# Side-chain swaps in an antibody Fv against a Pirellulales plasmid stabilization system protein

The target, a plasmid stabilization system protein from Pirellulales: MAKVVWSEEALDWMQLIDSYLGEVSPQAAVRTLEGILQQVEMLGDHPRIGGRLPKWDPREVRSKLYGKYQIIYEVDADDGVRVLAVIHGAMDIRRMRF

The starting Fv, with heavy chain (HC) and light chain (LC) each numbered sequentially: VH: EVKLQESGPGLVAPSQSLSITCTVSGFSLTSHGVNWVRQPPGKGLEWLGMIRSEGRTSYNSALKSRLSISKDNSKSQVFLKMNSLQTDDTARYYCARLSKEPFGFGMDYWGQGTSVTVSS VL: DIELTQSPASLAVSLGQRATISCRASKSLSGLSYLQTFWYQQKPGQPPKLLIYLISKRLSGVPDRFWGSGSGTDFTLNIHPVEEEDAATYYCQHAEFWILTFGAGTKLEIK

Predicted structure:
Amino acid sequence: MAKVVWSEEALDWMQLIDSYLGEVSPQAAVRTLEGILQQVEMLGDHPRIGGRLPKWDPREVRSKLYGKYQIIYEVDADDGVRVLAVIHGAMDIRRMRF
Amino acid sequence: EVKLQESGPGLVAPSQSLSITCTVSGFSLTSHGVNWVRQPPGKGLEWLGMIRSEGRTSYNSALKSRLSISKDNSKSQVFLKMNSLQTDDTARYYCARLSKEPFGFGMDYWGQGTSVTVSS
Amino acid sequence: DIELTQSPASLAVSLGQRATISCRASKSLSGLSYLQTFWYQQKPGQPPKLLIYLISKRLSGVPDRFWGSGSGTDFTLNIHPVEEEDAATYYCQHAEFWILTFGAGTKLEIK
Repeated sequence: MAKVVWSEEALDWMQLIDSYLGEVSPQAAVRTLEGILQQVEMLGDHPRIGGRLPKWDPREVRSKLYGKYQIIYEVDADDGVRVLAVIHGAMDIRRMRF
Repeated sequence: EVKLQESGPGLVAPSQSLSITCTVSGFSLTSHGVNWVRQPPGKGLEWLGMIRSEGRTSYNSALKSRLSISKDNSKSQVFLKMNSLQTDDTARYYCARLSKEPFGFGMDYWGQGTSVTVSS
Repeated sequence: DIELTQSPASLAVSLGQRATISCRASKSLSGLSYLQTFWYQQKPGQPPKLLIYLISKRLSGVPDRFWGSGSGTDFTLNIHPVEEEDAATYYCQHAEFWILTFGAGTKLEIK
């Protein structure tokens, strides 16, 4: 199983999602956040299941959809996963920096 | 190998300031935050604060008026300063790495701690 | 800051029996805050050791006899079967908005 690491920026994104959803439905917030965590755990086993984002080449940056969210992550040379951000699917990730 | 080691004064007089240095190796202070935690003799753990990899700090709200955490990334050192010491600040002081593995807000590696006694 | 109440303060358990340690948050938790619950073991003269993250997930090398669960504001650490090496103090820890809080600890003794 490959190592999974969360950037501090990705943790901040999780807190923002929590705040937004928690105002609407605390139960939806728990389900969504647990789902994202489960997807990231699966990326440890299947680091290339997400689609490659070529803008950051030669860095192997990928995106995995979960509901309305994109999990943006990097795969390193040892197939380790580093979660860079968790963003709403409509946002233009090409304007983001990691 | 990840290591953290605290170095402090041992004995401090009441009303004086405490300064403790945490020296880290096996990871970069630009990749992981570091926490400060204390434990009075025979008592439980108390989180004091942390410094994030990007430099922002957060503190235990009950103590924050007396605390300052800073770091020098190039020296791999994190600094705790605590003002206006009282005898009930007597404790073992630990630094601990903020875990980014497997998920963000645990403390996965700890120093052995340094004993601080506040006594006249 | 959230307060955590651990119970019991101490317990004595025979080898092979089950130890259950409780941790209760003082207020309702948000989704992420609910998930950010951790358990530590501290043996005399040693720093704490992280055992459980995200309520129920074991760190690598932690035996299966340790397992955690949670519901609402209540979280538990279970040890079954208890072994002699498990004599230690156990702490829960919670995180919210870059603020961390420990419970007061539960001392486990082996009869």

All structures and binding outcomes here were computed, and none were measured.

## 1. LC L35R

The predicted binding outlook for LC L35R was negative, so the starting design stayed as the template. In CDR-L1, the leucine had rested against target E34. Arginine might have paired with that acid, but the variant could not be placed reliably on the target. Losing a compact hydrophobic side chain may have outweighed any charge attraction.

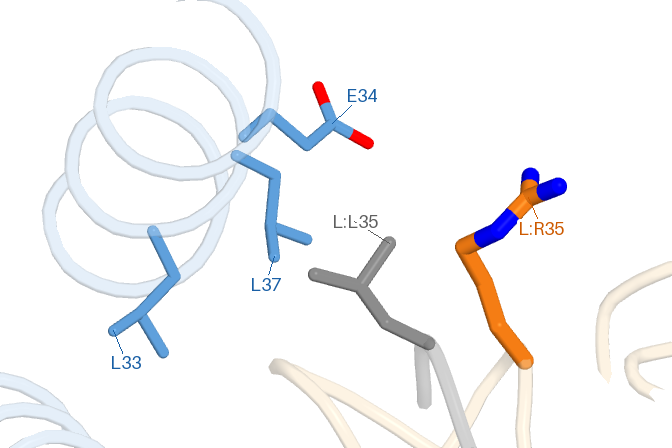
LC L35R near target L33, E34 and L37, with the old side chain gray, the new one orange and target residues blue. Throughout, dashed lines are the polar contacts of just the one model drawn; some don't hold up in repeat predictions, and the text doesn't count them.

## 2. HC R52G + LC S33K

The call for HC R52G + LC S33K was that predicted binding went down. HC R52, in CDR-H2, had formed salt bridges with target E8 and D12, while LC S33 only grazed target D18. No dependable complex emerged. Removing the arginine's charge was a plausible cause, but neither swap was tested alone.

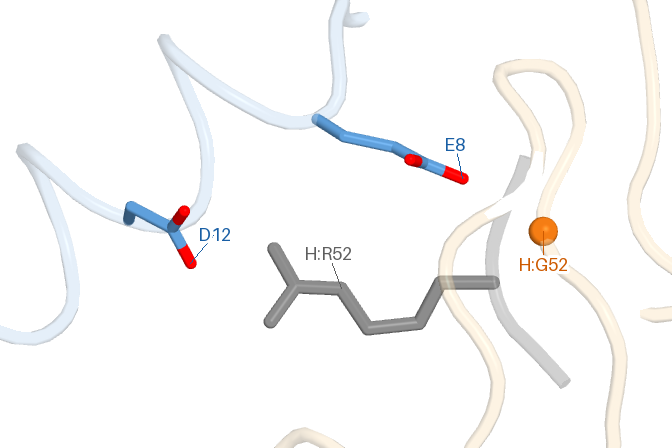
HC R52G beside target E8 and D12.

## 3. LC L54Y

LC L54Y was predicted to bind more weakly than the template. This CDR-L2 leucine had only brushed target L37, yet with tyrosine the binding mode became uncertain. The ring may have been too bulky, though such a light original contact explained little.

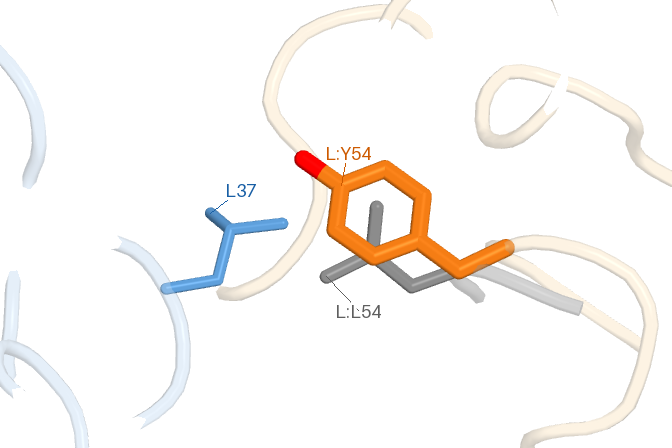
LC L54Y beside target L37.

## 4. LC L32K + LC L54P

Modelling suggested that LC L32K + LC L54P severely hindered recognition. LC L32 had lain against target M14, Q15 and D18, with a backbone hydrogen bond to D18. The variant had no trustworthy placement. Lysine put a charge into a partly greasy site, and proline could have distorted CDR-L2 near target L37, so either might have been responsible.

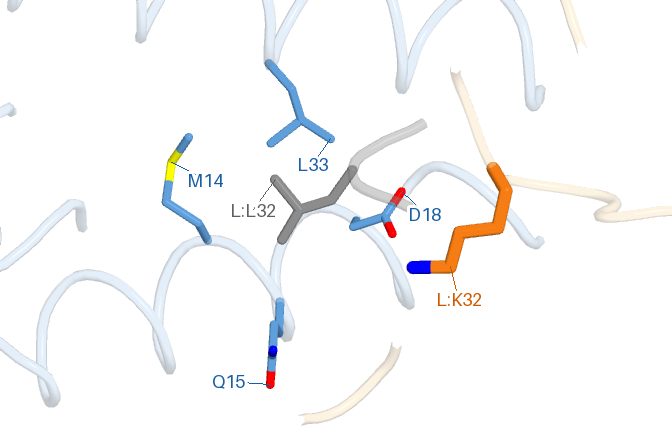
LC L32K laid onto the earlier design's pose, with target M14, Q15, D18 and L33.

## 5. HC R52K

All told, HC R52K was expected to bind about as well as the template, which kept its arginine. Lysine preserved the contact with target E8 and the salt bridge to D12, but gave up the bridge to E8. A positive charge near these acids apparently did most of the job.

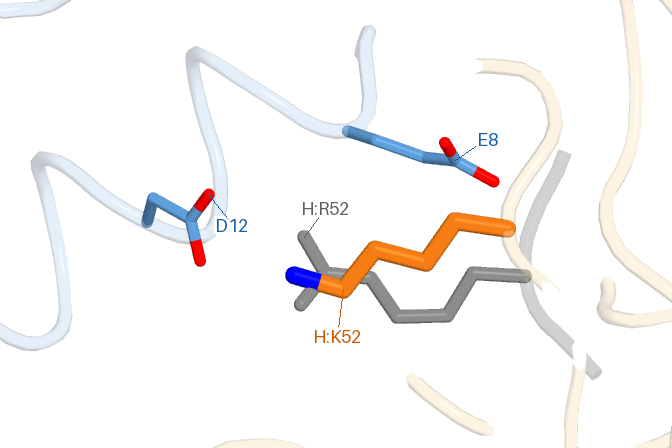
HC R52K with target E8 and D12.

## 6. LC L35N

For LC L35N, the computed outlook was strongly negative. The leucine's contact with target E34 gave way to an unreliable complex. Both a long charged residue and a short polar one had now fared poorly here, suggesting a need for hydrophobic surface beside the target helix carrying L33 and L37.

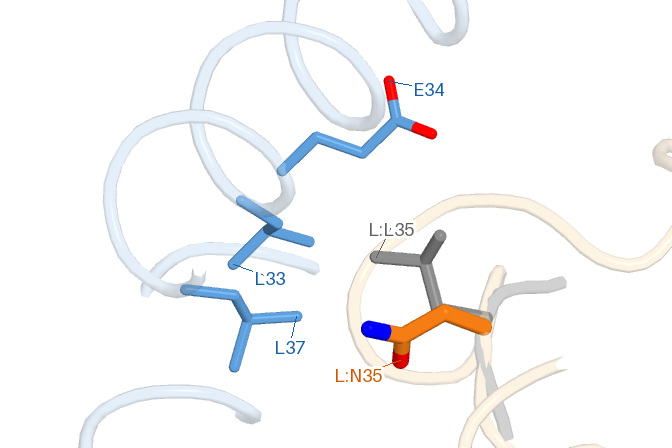
LC L35N laid onto the earlier design's pose, near target L33, E34 and L37.

## 7. HC F103L + HC F105Y

With HC F103L + HC F105Y, the call was a steep drop in predicted binding. In CDR-H3, F103 had nestled against target W6, L11 and L37, and F105 against L11. The variant found no convincing fit. Shrinking one side chain and adding a hydroxyl to the other could each have disturbed this hydrophobic patch.

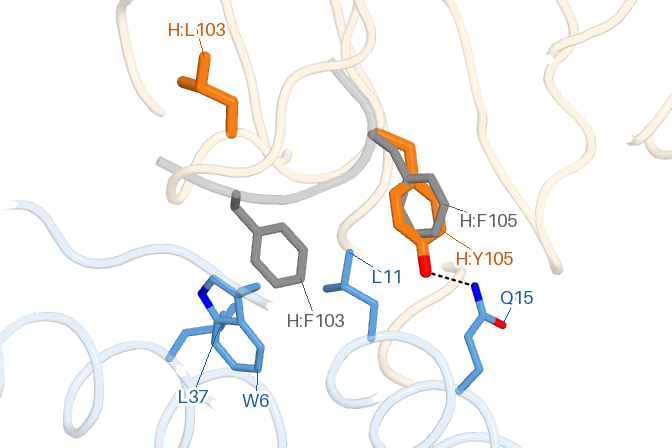
HC F103L + HC F105Y among target W6, L11, Q15 and L37.

## 8. HC G33A

HC G33A was predicted to bind more strongly and became the template. The CDR-H1 glycine had scarcely reached target E8, whereas alanine hydrogen-bonded to it through the backbone. HC E101 also gained contact with target V4, and HC F103 with M14. Since a methyl group cannot hydrogen-bond, it probably helped by steadying the backbone in a useful shape.

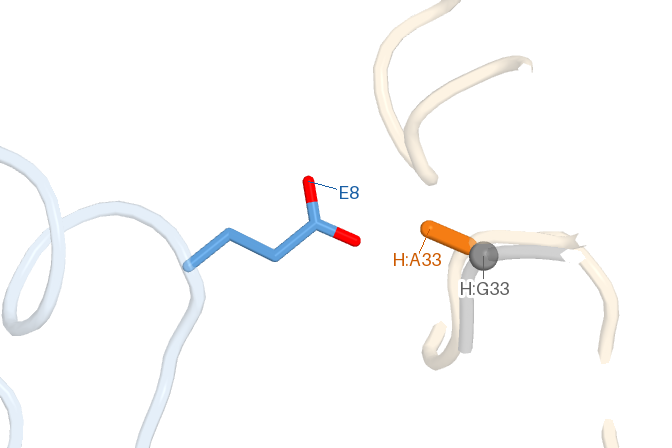
HC G33A next to target E8.

## 9. HC K100R

The model suggested that HC K100R made little difference to recognition, and the template was unchanged. Both CDR-H3 side chains lay against target V5, and the backbone-to-backbone hydrogen bond with W6 persisted. Arginine added a bond to the W6 backbone, but remained near the like-charged target R82. The extra bond brought no clear benefit.

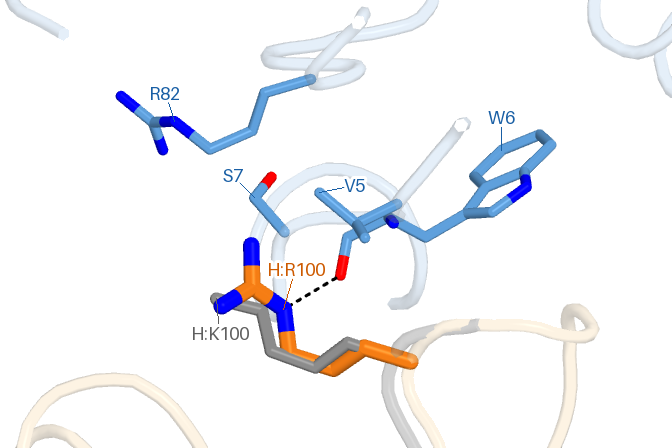
HC K100R with target V5, W6, S7 and R82.

## 10. LC L32M

Overall, LC L32M bound more strongly in the prediction and joined HC G33A in the template. Methionine kept the contacts with target M14, D18 and L33 and the backbone bond to D18, while dropping Q15. HC P102 gained a backbone bond to target W6, but HC E101 lost V4 and HC F103 lost M14. A flexible hydrophobic chain may have fitted better between the target helices, although these mixed changes did not establish why.

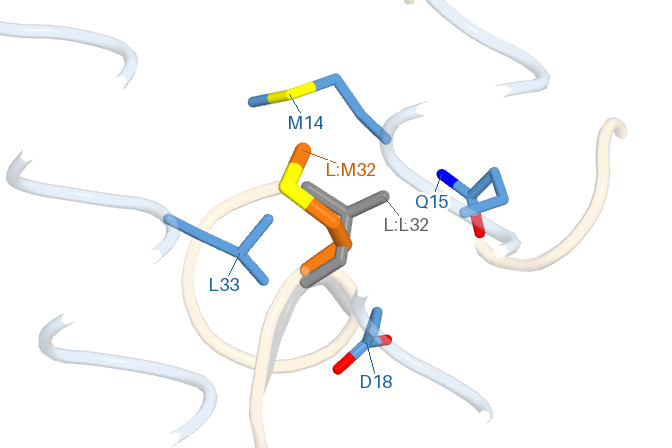
LC L32M among target M14, Q15, D18 and L33.

## 11. HC G104L + HC F105W

The outlook for HC G104L + HC F105W was much weaker predicted binding. HC G104 had skimmed target L11 and HC F105 had pressed against it, but the variant's position could not be settled. Enlarging both may have crowded that spot, or CDR-H3 may have needed glycine's backbone freedom.

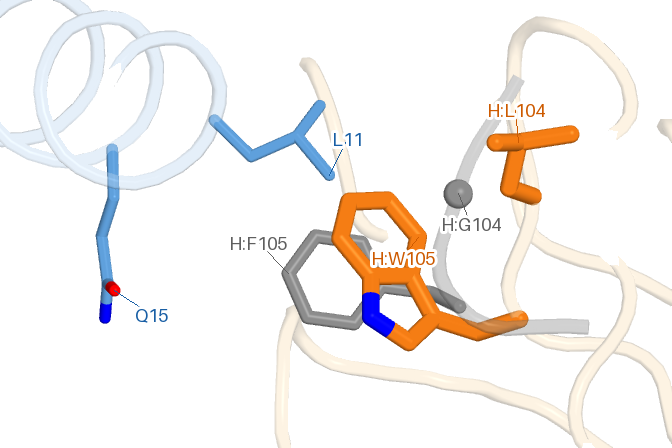
HC G104L + HC F105W near target L11 and Q15.

## 12. HC K100R + HC P102T

The call for HC K100R + HC P102T was that predicted binding went up, and both swaps entered the template. Arginine again added a bond to the target W6 backbone, though it lay less closely against that residue than lysine had. Threonine lost proline's backbone bond to W6 and made no lasting target contact.

Elsewhere, HC F103 regained target M14, LC S30 and G31 regained hydrogen bonds to D18, and HC E101 lost V5. Replacing proline may have let the loop settle differently. Still, P102T was never tested alone, and K100R was neutral on an earlier template, so the gain belonged to the pair.

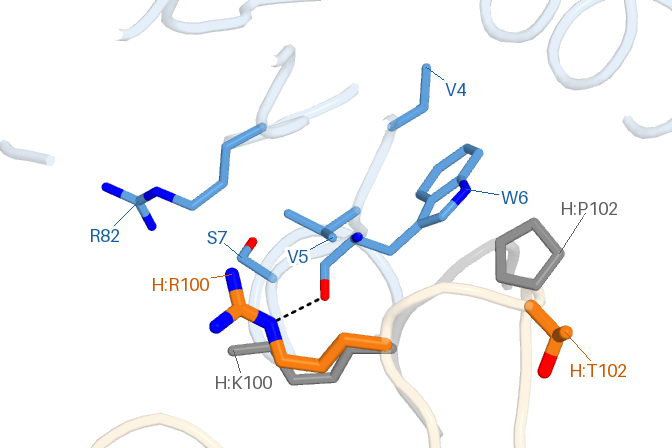
HC K100R + HC P102T alongside target V4, V5, W6, S7 and R82.

## 13. HC F103M + HC F105Y

HC F103M + HC F105Y was computed to bind more weakly than the template. Methionine held on to target W6, L11 and L37 but missed M14, and tyrosine made only glancing contact with L11. HC R100 also lost its added bond to the W6 backbone. Hydrophobic packing looked looser, though the cost could not be divided between the swaps.

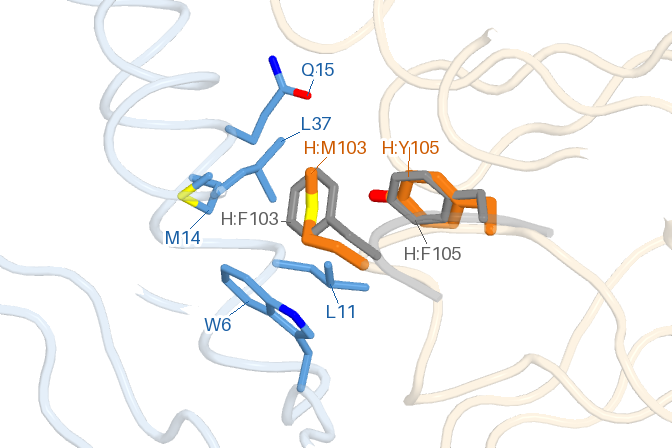
HC F103M + HC F105Y among target W6, L11, M14, Q15 and L37.

## 14. HC E54R

Modelling suggested that HC E54R left recognition about the same, so it was not carried forward. The CDR-H2 glutamate had sat near the like-charged target E8. Arginine instead formed a salt bridge with target E9, and HC R52 gained packing against E8. However, HC R56 lost its bridge to D12, which may have offset those gains.

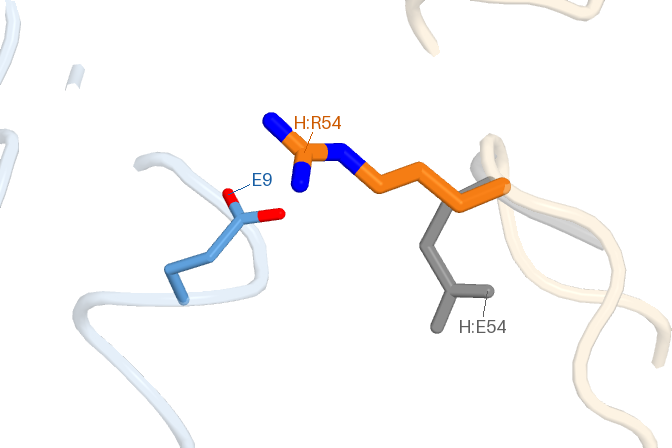
HC E54R beside target E9.

## 15. HC F103I + LC L54Y

All told, HC F103I + LC L54Y was predicted to bind far more weakly. Isoleucine kept target W6, L11 and L37 but lost M14, while tyrosine touched L37 as leucine had. LC M32 lost target Q15, although LC W98 gained a hydrogen bond to it and LC F97 reached D18. Since L54Y had already hurt alone, the missing phenylalanine could not be assigned all the blame.

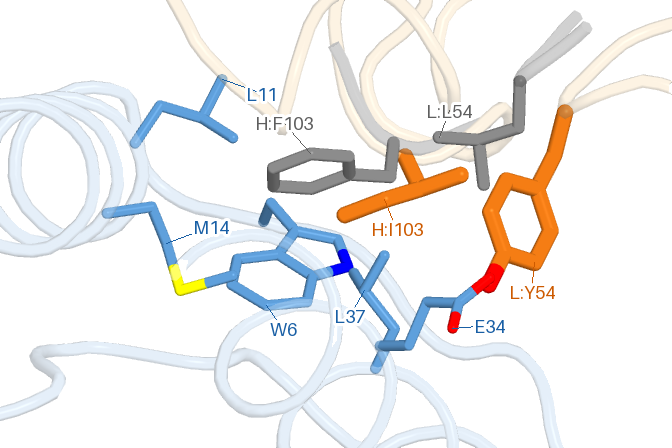
HC F103I + LC L54Y with target W6, L11, M14, E34 and L37.

## 16. HC E54H

The predicted outlook for HC E54H was neutral, and the template stood. Histidine removed the negative charge near target E8 but only brushed E8 and E9. HC R56 again lost its bridge to D12, and LC M32 lost target L33. With glutamate, arginine and histidine performing alike, the apparent charge clash seemed to offer no easy gain.

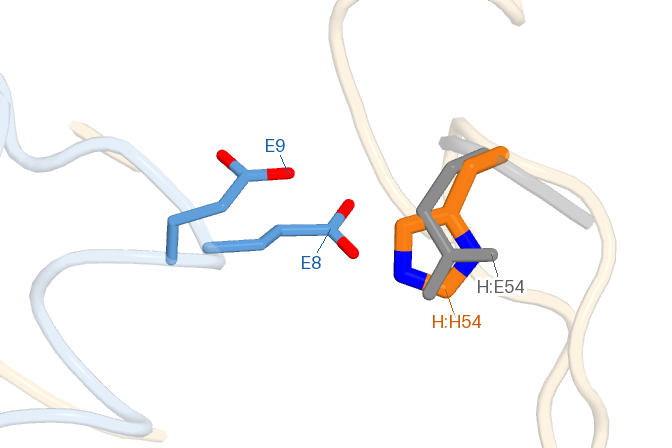
HC E54H near target E8 and E9.

## 17. HC S31D

For HC S31D, the call was flat predicted binding, and the swap was not kept. Both CDR-H1 residues lay at the fringe of target E8. HC R52 lost its salt bridge to E8, LC M32 lost target L33, and LC Y34 lost V30, all without a clear penalty. This peripheral position appeared to tolerate an acid.

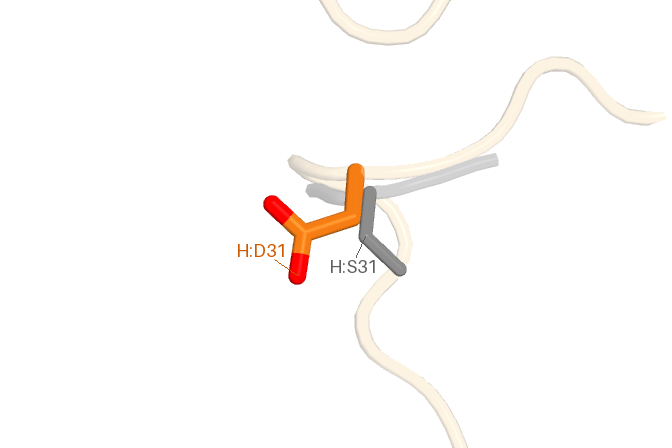
HC S31D, with no target residue close enough to be drawn.

## What the predictions favor

The best design was variant 12, carrying HC G33A + HC K100R + HC P102T + LC L32M, and its predicted binding was far better than the start's.

Its sequence: VH: EVKLQESGPGLVAPSQSLSITCTVSGFSLTSHAVNWVRQPPGKGLEWLGMIRSEGRTSYNSALKSRLSISKDNSKSQVFLKMNSLQTDDTARYYCARLSRETFGFGMDYWGQGTSVTVSS VL: DIELTQSPASLAVSLGQRATISCRASKSLSGMSYLQTFWYQQKPGQPPKLLIYLISKRLSGVPDRFWGSGSGTDFTLNIHPVEEEDAATYYCQHAEFWILTFGAGTKLEIK

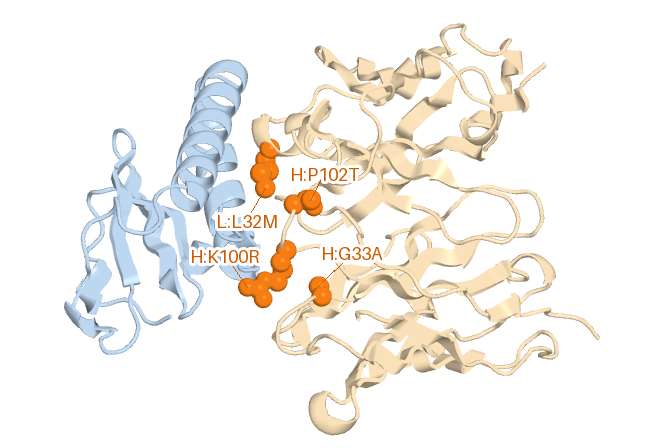
The final complex, with the target pale blue, the binder pale orange and side chains that differ from the start as orange spheres.

The predictions favored a hydrophobic center, with HC F103 against target W6, L11, M14 and L37, and HC F105 against L11. Every variant altering either phenylalanine lost ground, though each carried a second swap. Alongside them, the preferred residues were methionine at LC 32, against target M14 and L33, and leucine at LC 35 and LC 54, against the L33 to L37 stretch.

Around that center, the modelled interface paired HC R52 with target E8 and D12, where lysine served about equally well. HC R56 also met D12, and LC K57 met E41. LC W98 covered E8, L11 and D12, and CDR-L1 hydrogen-bonded to D18, though these roles were not all probed. Alanine was favored at HC 33, as was the HC R100 and T102 pair along the target's V5 and W6 strand.

The predictions argued against polar or charged residues at LC 35, tyrosine at LC 54, and enlarging HC 104 and 105 together. Changing charge at HC 31 or HC 54 offered little.